# Redesigning a nanobody against a PIN-domain protein

Our target is a putative nucleic-acid-binding protein with a PIN domain, from the Rhizobium/Agrobacterium group.

Here is its sequence: MIIFDTNVLLRASLDDDSRQSRIAQKYLAEADQIVIPLYAFCEFVWVMSRSYKLRRETVVSSVLRLTNAGNVICNEEAVEAGLAFFAEGGDFADGVIEFEGRKLGGDTFATFDKEAASIIRAKGRDCLLLDAN

And here is our starting nanobody, numbered sequentially: QVQLQESGGGLVQPGGSLRLSCAASGSSISNNIVGWYRQVPGKERELVATIFSDGSTLFADSARGRFTISRGNAKNTVYLQMNNLKPEDTAVYYCWSYRMGAGREETWGQGTQVTVSS

This is the structural model for those sequences.
């Protein structure tokens, strides 16, 4: 099984006709199984949205294409939590962090980010907004 | 084994409205990610709207403010309400469903034509 780092994942998805892009796409198409860690998805989404300034629907579509590939292994529930957060205008990574925290028995997300707190509360979960700290 | 059937497409004048339905059979889609894509001939399918298992929604910029997406509570159905339709909304609209977790499954409907003609 092959583990993609963030740069390989970006090359496979952006299709910019570079040599690295063609190599990454070949491995994505031909490898028996590819593991994409949650951290690589978090970096992927951040780079796609912040550095490449791609629209949110494009970033979501790219993530879903990767998770739907028959040879890709990932934590699909955590990825969805990130996508749901991202869809509301939040950071993908915050959705993943909050989901993983809940899997470990946490019930209250603490954050300085007013937007993150608003999103979590709208989903019916507890959030502790740490004022100006 | 989810099967998806779209309905509600047709011909409408600019400024008009259509409501697309995506009826699922075989199993429940209440915990699936469900979306609508559209395709103009010669172009790739593009995401229009998504509804996540927790009810969160995402819209393409071209659809935001004009379209809404919802689930039928007691029904295995997802709706796309399209208002203030424009000629550039003309496309085949596909319902799409993705099941998370074990038994990962992606399903597409056969599509419904939407034509906005002045």
């Amino acid at each position: 099984m092959i583990i993609f780092d963030t740069n390989v994942l970006l090359r496979a998805s952006l299709d910019d006709d570079s040599r690295q892009s063609r190599i990454a796409q070949k491995y994505l198409a031909e490898a028996d199984q590819i593991v994409i860690p949650l951290y690589a998805f978090c970096e992927f989404v951040w780079v796609m949205s912040r550095s490449y300034k791609l629209r949110r629907e494009t970033v979501v579509s790219s993530v879903l294409r990767l998770t739907n590939a028959g040879n890709v292994i990932c934590n699909e529930e955590a990825v969805e939590a990130g996508l749901a957060f991202f869809a509301e205008g939040g950071d993908f990574a915050d959705g993943v962090i909050e989901f993983e925290g809940r899997k470990l028995g946490g019930d209250t997300f603490a954050t300085f980010d007013k937007e993150a707190a608003s999103i979590i509360r709208a989903k019916g979960r507890d959030c502790l907004l740490l004022d100006a700290n | 084994q989810v099967q998806l059937q779209e309905s509600g497409g047709g011909l409408v004048q600019p400024g008009g409205s259509l409501r697309l339905s995506c009826a699922a059979s075989g199993s429940s889609i209440s915990n699936n990610i469900v979306g609508w894509y559209r395709q103009v001939p010669g172009k790739e399918r593009e995401l229009v709207a998504t509804i996540f298992s927790d009810g969160s929604t995402l819209f393409a910029d071209s659809a935001r403010g004009r379209f809404t997406i919802s689930r039928g509570n007691a029904k295995n159905t997802v709706y796309l309400q399209m208002n203030n339709l424009k000629p550039e909304d003309t496309a085949v609209y596909y319902c799409w469903s993705y099941r998370m977790g074990a038994g990962r499954e992606e399903t597409w409907g056969q599509g419904t034509q939407v034509t906005v003609s002045s």

Every structure and every effect on binding that we discuss comes from computer prediction, not from measurement.

## Round 1: I33N

Our model suggests that I33N hinders recognition of the target. The binder's Ile33, in CDR1, rests against the target's Glu80. With asparagine there, the complex cannot be placed with confidence, so we can only infer that a small polar side chain gives up useful packing. The starting design remains the running best.

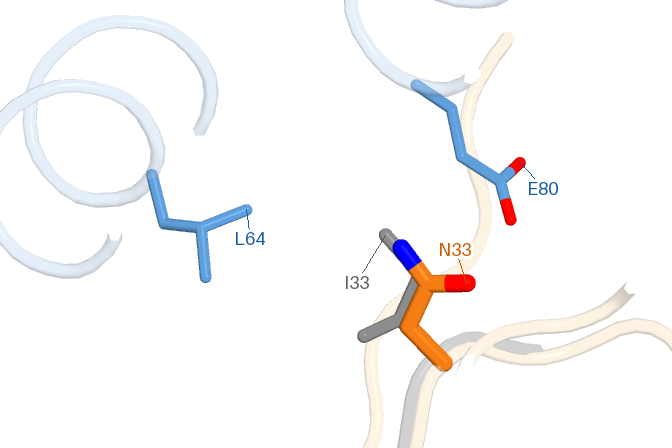
I33N is laid onto the earlier pose near the target's Leu64 and Glu80, with the old side chain gray, the new one orange and target residues blue. Each close-up shows one of several predicted models, with close polar atoms joined by dashes; the text follows the consensus of the predictions, so the two can differ.

## Round 2: F52L

Under F52L, predicted affinity goes down. The binder's Phe52, in CDR2, covers a nonpolar patch of target helix: Leu83, Ala84 and Ala87. Leucine is also hydrophobic, yet yields no reliable pose, perhaps because it lacks the ring's broad face. We keep phenylalanine.

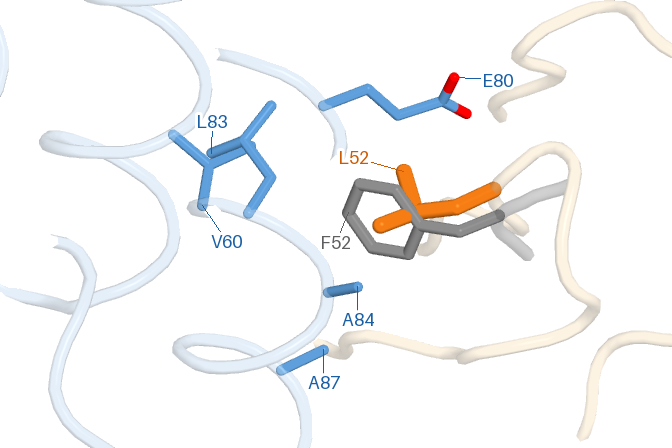
F52L is shown with the target's Val60, Glu80, Leu83, Ala84 and Ala87.

## Round 3: D54Q

Versus the running best, D54Q is expected to bind worse. The binder's Asp54, also in CDR2, forms a salt bridge with the target's Lys123. Neutral glutamine cannot supply that charge pairing, which may matter in this design, although the variant's pose is too uncertain to tell. Aspartate stays.

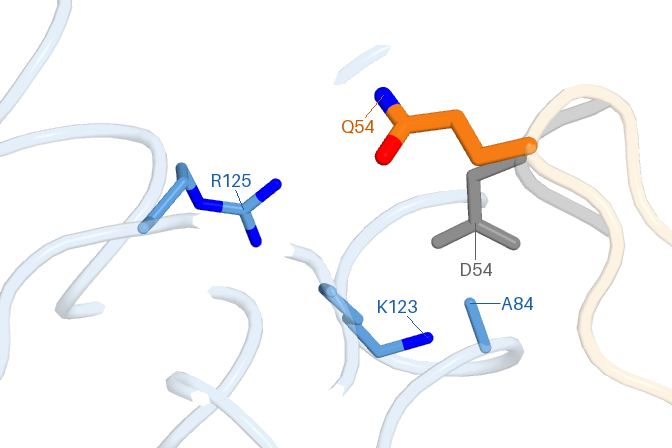
D54Q is laid onto the earlier pose beside the target's Ala84, Lys123 and Arg125.

## Round 4: L58F

Adding L58F should make binding much tighter, according to the model. Notice that the old and new CDR2 side chains touch the same target residues: Arg56, Glu57, Val60 and Ala87. The larger ring plausibly fills this space more completely.

Its neighbors adjust too. The binder's Leu47 reaches the target's Val60, and its Phe59 backbone hydrogen-bonds to Arg56. The binder's Phe52 trades the target's Ala87 for Glu80, while its Ser56 lets go of Ala84 and loses a hydrogen bond to Glu88. We carry L58F forward.

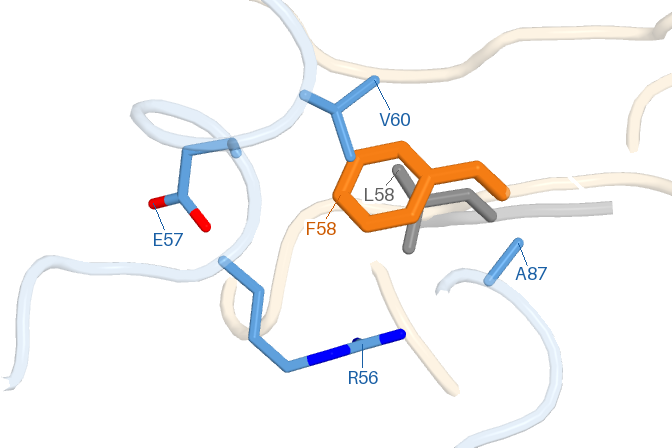
L58F is shown among the target's Arg56, Glu57, Val60 and Ala87.

## Round 5: R104K

Our model suggests that R104K enhances recognition. The binder's Arg104, in CDR3, hydrogen-bonds to the target's backbone at Thr67, Ala69 and Val72, and forms a salt bridge with Glu76. Lysine keeps the backbone bonds but drops the bridge, and the binder's Asp54 also loses its bridge to Lys123.

So the contacts do not explain the gain. Possibly lysine's compact charged tip fits better among the backbone oxygens where a target helix ends. R104K joins the running best.

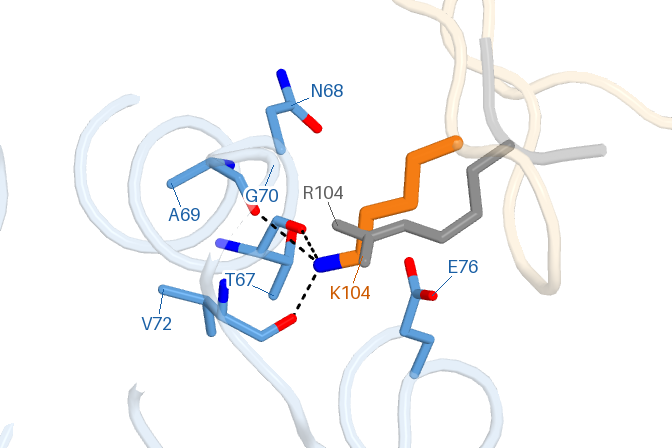
R104K is shown with the target's Thr67, Asn68, Ala69, Gly70, Val72 and Glu76.

## Round 6: I33W

Under I33W, computed affinity goes up. By now the binder's Ile33 touches the target's Leu64 and Glu80. Tryptophan keeps both, extends to Thr67 and Glu76, and adds a hydrogen bond to Glu80. Together with the asparagine result, this suggests that the site rewards a large packing surface.

Elsewhere, the binder's Ser56 loses its hydrogen bond to the target's Lys123, and its Asp54 now sits near the like-charged Glu80. We carry I33W forward, alongside L58F and R104K.

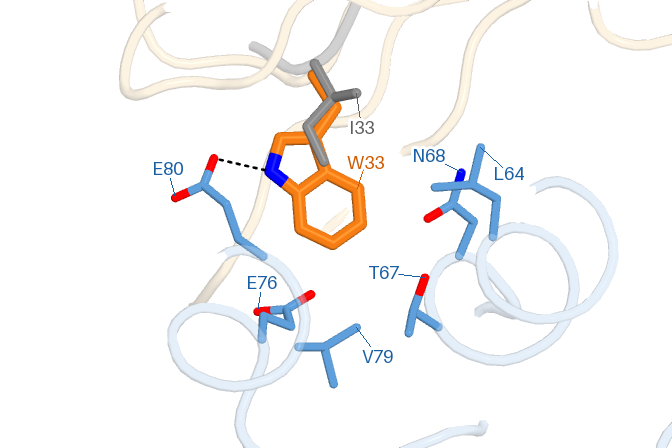
I33W is shown with the target's Leu64, Thr67, Asn68, Glu76, Val79 and Glu80.

## Round 7: D54T

Versus the running best, D54T is predicted to bind about equally well. Threonine removes the binder's negative charge beside the target's Glu80, packs against that residue and makes hydrogen bonds to it, one involving backbone. Why no penalty, when glutamine carried one? Perhaps because the Lys123 bridge is already gone. With no gain either, we keep Asp54.

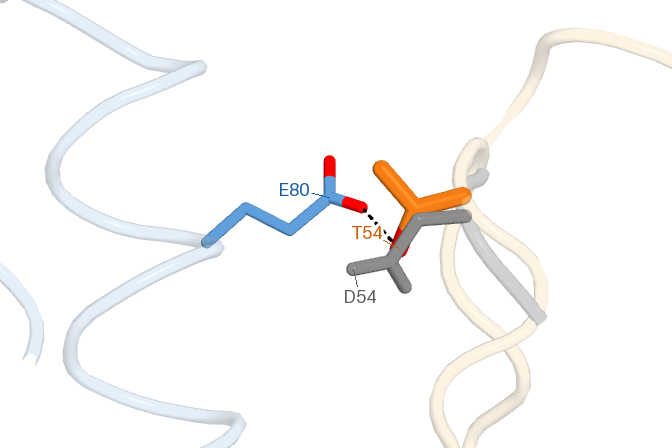
D54T is shown beside the target's Glu80.

## Round 8: D54Y

Adding D54Y should leave modelled binding about the same. Tyrosine also removes the like-charge pairing, packs against the target's Glu80 with a backbone hydrogen bond, and reaches Glu77 for another bond. The binder's Ser56 regains its bond to Lys123. These polar contacts may simply replace bonds to water, and the running best stands.

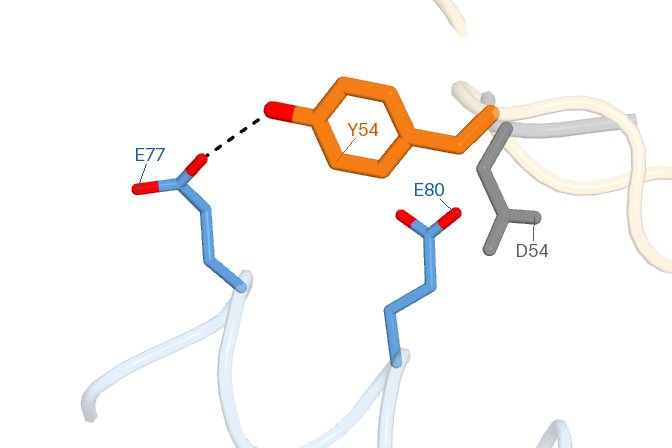
D54Y is shown with the target's Glu77 and Glu80.

## Round 9: T57Q

Our model suggests that T57Q has little effect on recognition. Threonine and glutamine at this CDR2 position both merely graze the target's Ala87 and Glu88, so the side chain probably matters little. The binder's Ser56 gains contacts with Ala84 and Lys123, while its Trp33 slips off Glu76 and its Glu106 stops packing against Asn68. We keep threonine.

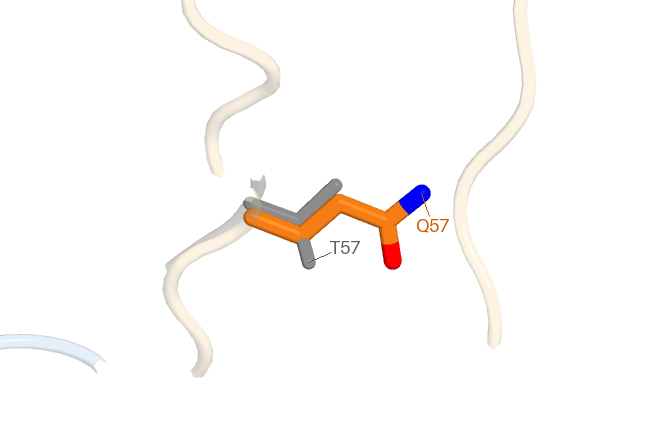
T57Q is shown with no target residue near enough to draw.

## Round 10: M100K

Under M100K, predicted affinity holds steady. The binder's Met100, in CDR3, lies against the target's Glu76. Lysine preserves that contact and adds salt bridges to Glu77 and Glu80. The binder's Asp54 gains a backbone hydrogen bond with Glu80, while its Ser53 loses a bond to that residue. The cost of pulling charges out of water may offset the new bridges. Methionine stays.

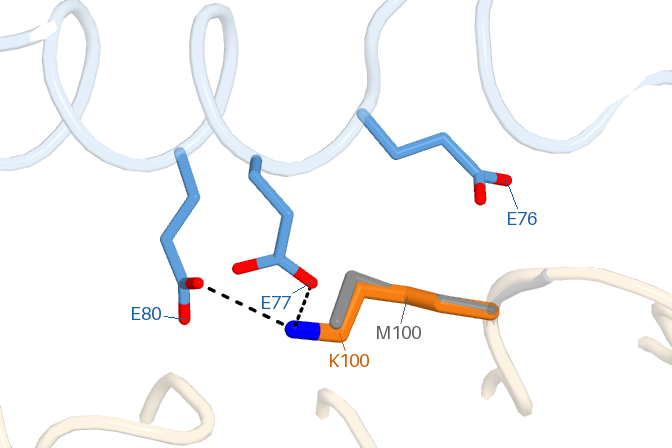
M100K is shown with the target's Glu76, Glu77 and Glu80.

## Round 11: E106L

Versus the running best, E106L is expected to bind about as well. The binder's Glu106, in CDR3, both packs against and hydrogen-bonds to the target's Asn68. Leucine keeps only the packing, and the binder's Lys104 picks up a contact with Gly70. The hydrogen bond seems dispensable, but the running best is unchanged.

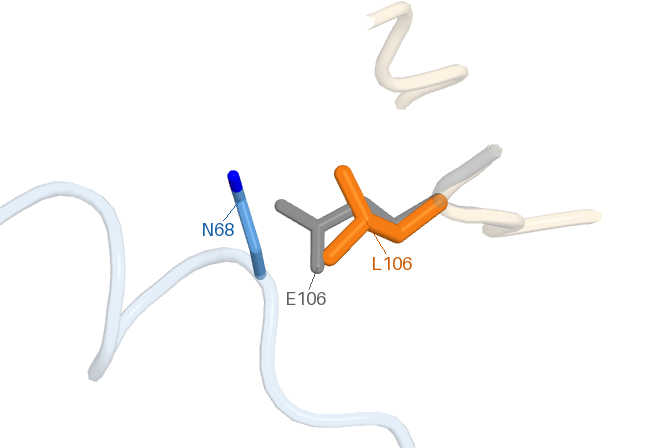
E106L is shown beside the target's Asn68.

## Round 12: E106T

Adding E106T should make no real difference to computed binding. The shorter threonine gives up the hydrogen bond and only brushes the target's Asn68. Since even the packing can go, this position probably contributes little. We keep glutamate.

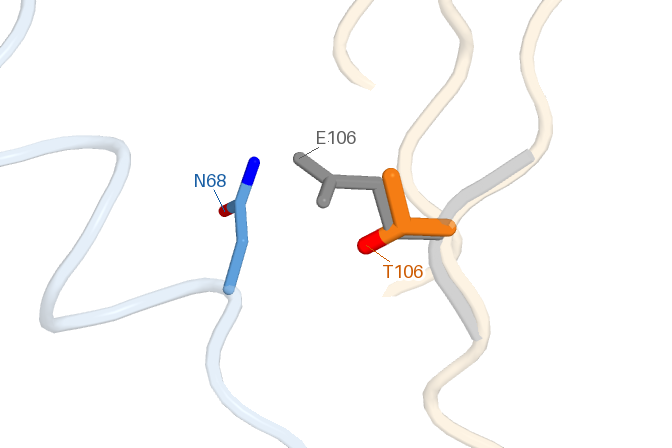
E106T is shown with the target's Asn68.

## Round 13: D54S

Our model suggests that D54S leaves recognition essentially unchanged. Serine replaces the charge repulsion with hydrogen bonds to the target's Glu80. Meanwhile, the binder's Ser53 loses its backbone bond to Glu80, and its Lys104 touches Gly70. As with threonine and tyrosine, relieving the repulsion brings no benefit, suggesting it is mild. Asp54 stays.

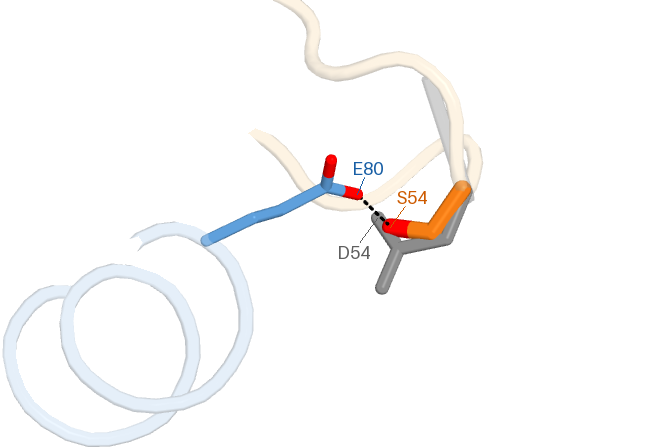
D54S is shown beside the target's Glu80.

## Round 14: T50Y

Under T50Y, predicted affinity drops sharply. The binder's Thr50, in CDR2, sits just within reach of the target's Leu64, and tyrosine packs against it. The binder's Ser56 and Trp96 also gain contacts, with Lys123 and Asn68 respectively.

But look at the losses: the binder's Trp33 leaves Glu76, and its framework residues Tyr37 and Leu47 both stop packing against Ser61. The bulky ring may wedge the surfaces apart. We keep threonine.

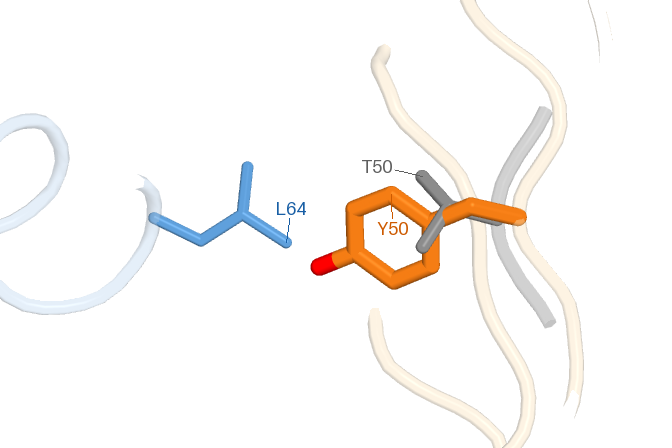
T50Y is shown with the target's Leu64.

## Round 15: F58I

Versus the running best, F58I is predicted to bind far worse. Isoleucine holds the target's Val60 and Ala87 and adds Leu83, but loses Arg56 and Glu57. The binder's Tyr37 and Leu47 again lose their packing against Ser61, and its Asp61 loses a salt bridge to Arg56. Since phenylalanine also outperforms leucine, we infer that hydrophobicity alone is not enough here: size and shape count. Phe58 stays.

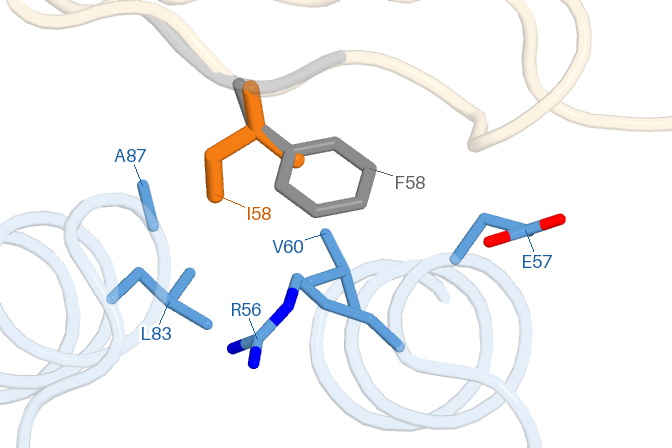
F58I is shown with the target's Arg56, Glu57, Val60, Leu83 and Ala87.

## The resulting design

The overall best carries I33W+L58F+R104K. It is predicted to bind far better than the starting nanobody, with a confidently modelled interface.

Here is its sequence: QVQLQESGGGLVQPGGSLRLSCAASGSSISNNWVGWYRQVPGKERELVATIFSDGSTFFADSARGRFTISRGNAKNTVYLQMNNLKPEDTAVYYCWSYRMGAGKEETWGQGTQVTVSS

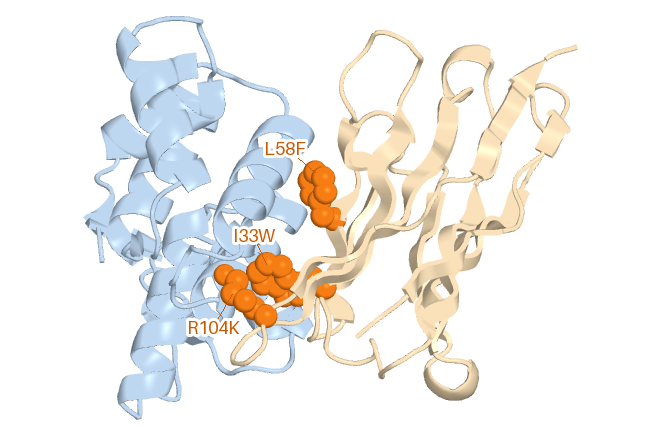
The final complex is shown with the target pale blue, the binder pale orange and the mutated side chains as orange spheres.

## What this target wants

The predictions favor aromatic side chains at three binder positions on this largely helical surface. Trp33 spans the target's Leu64, Thr67, Glu76 and Glu80; Phe52 covers Glu80 and Leu83; and Phe58 lies across Arg56, Glu57, Val60 and Ala87. At binder position 104, they favor lysine over arginine against the target's backbone at Thr67, Ala69 and Val72.

Supporting contacts, not tested directly, come from the binder's Tyr37, Leu47 and Trp96 along the helix carrying Ser61 and Leu64, and from its Ser53 and Tyr98, which hydrogen-bond to Glu80 and Glu76 respectively. With the three mutations in place, binder positions 54, 57, 100 and 106 tolerate the substitutions tried, and extra hydrogen bonds or salt bridges there bring no predicted gain.

The predictions argue against smaller side chains at binder positions 33, 52 and 58, and against a bulky ring at 50. Both of the largest predicted drops come with lost framework packing against the target's Ser61, so that contact looks worth protecting.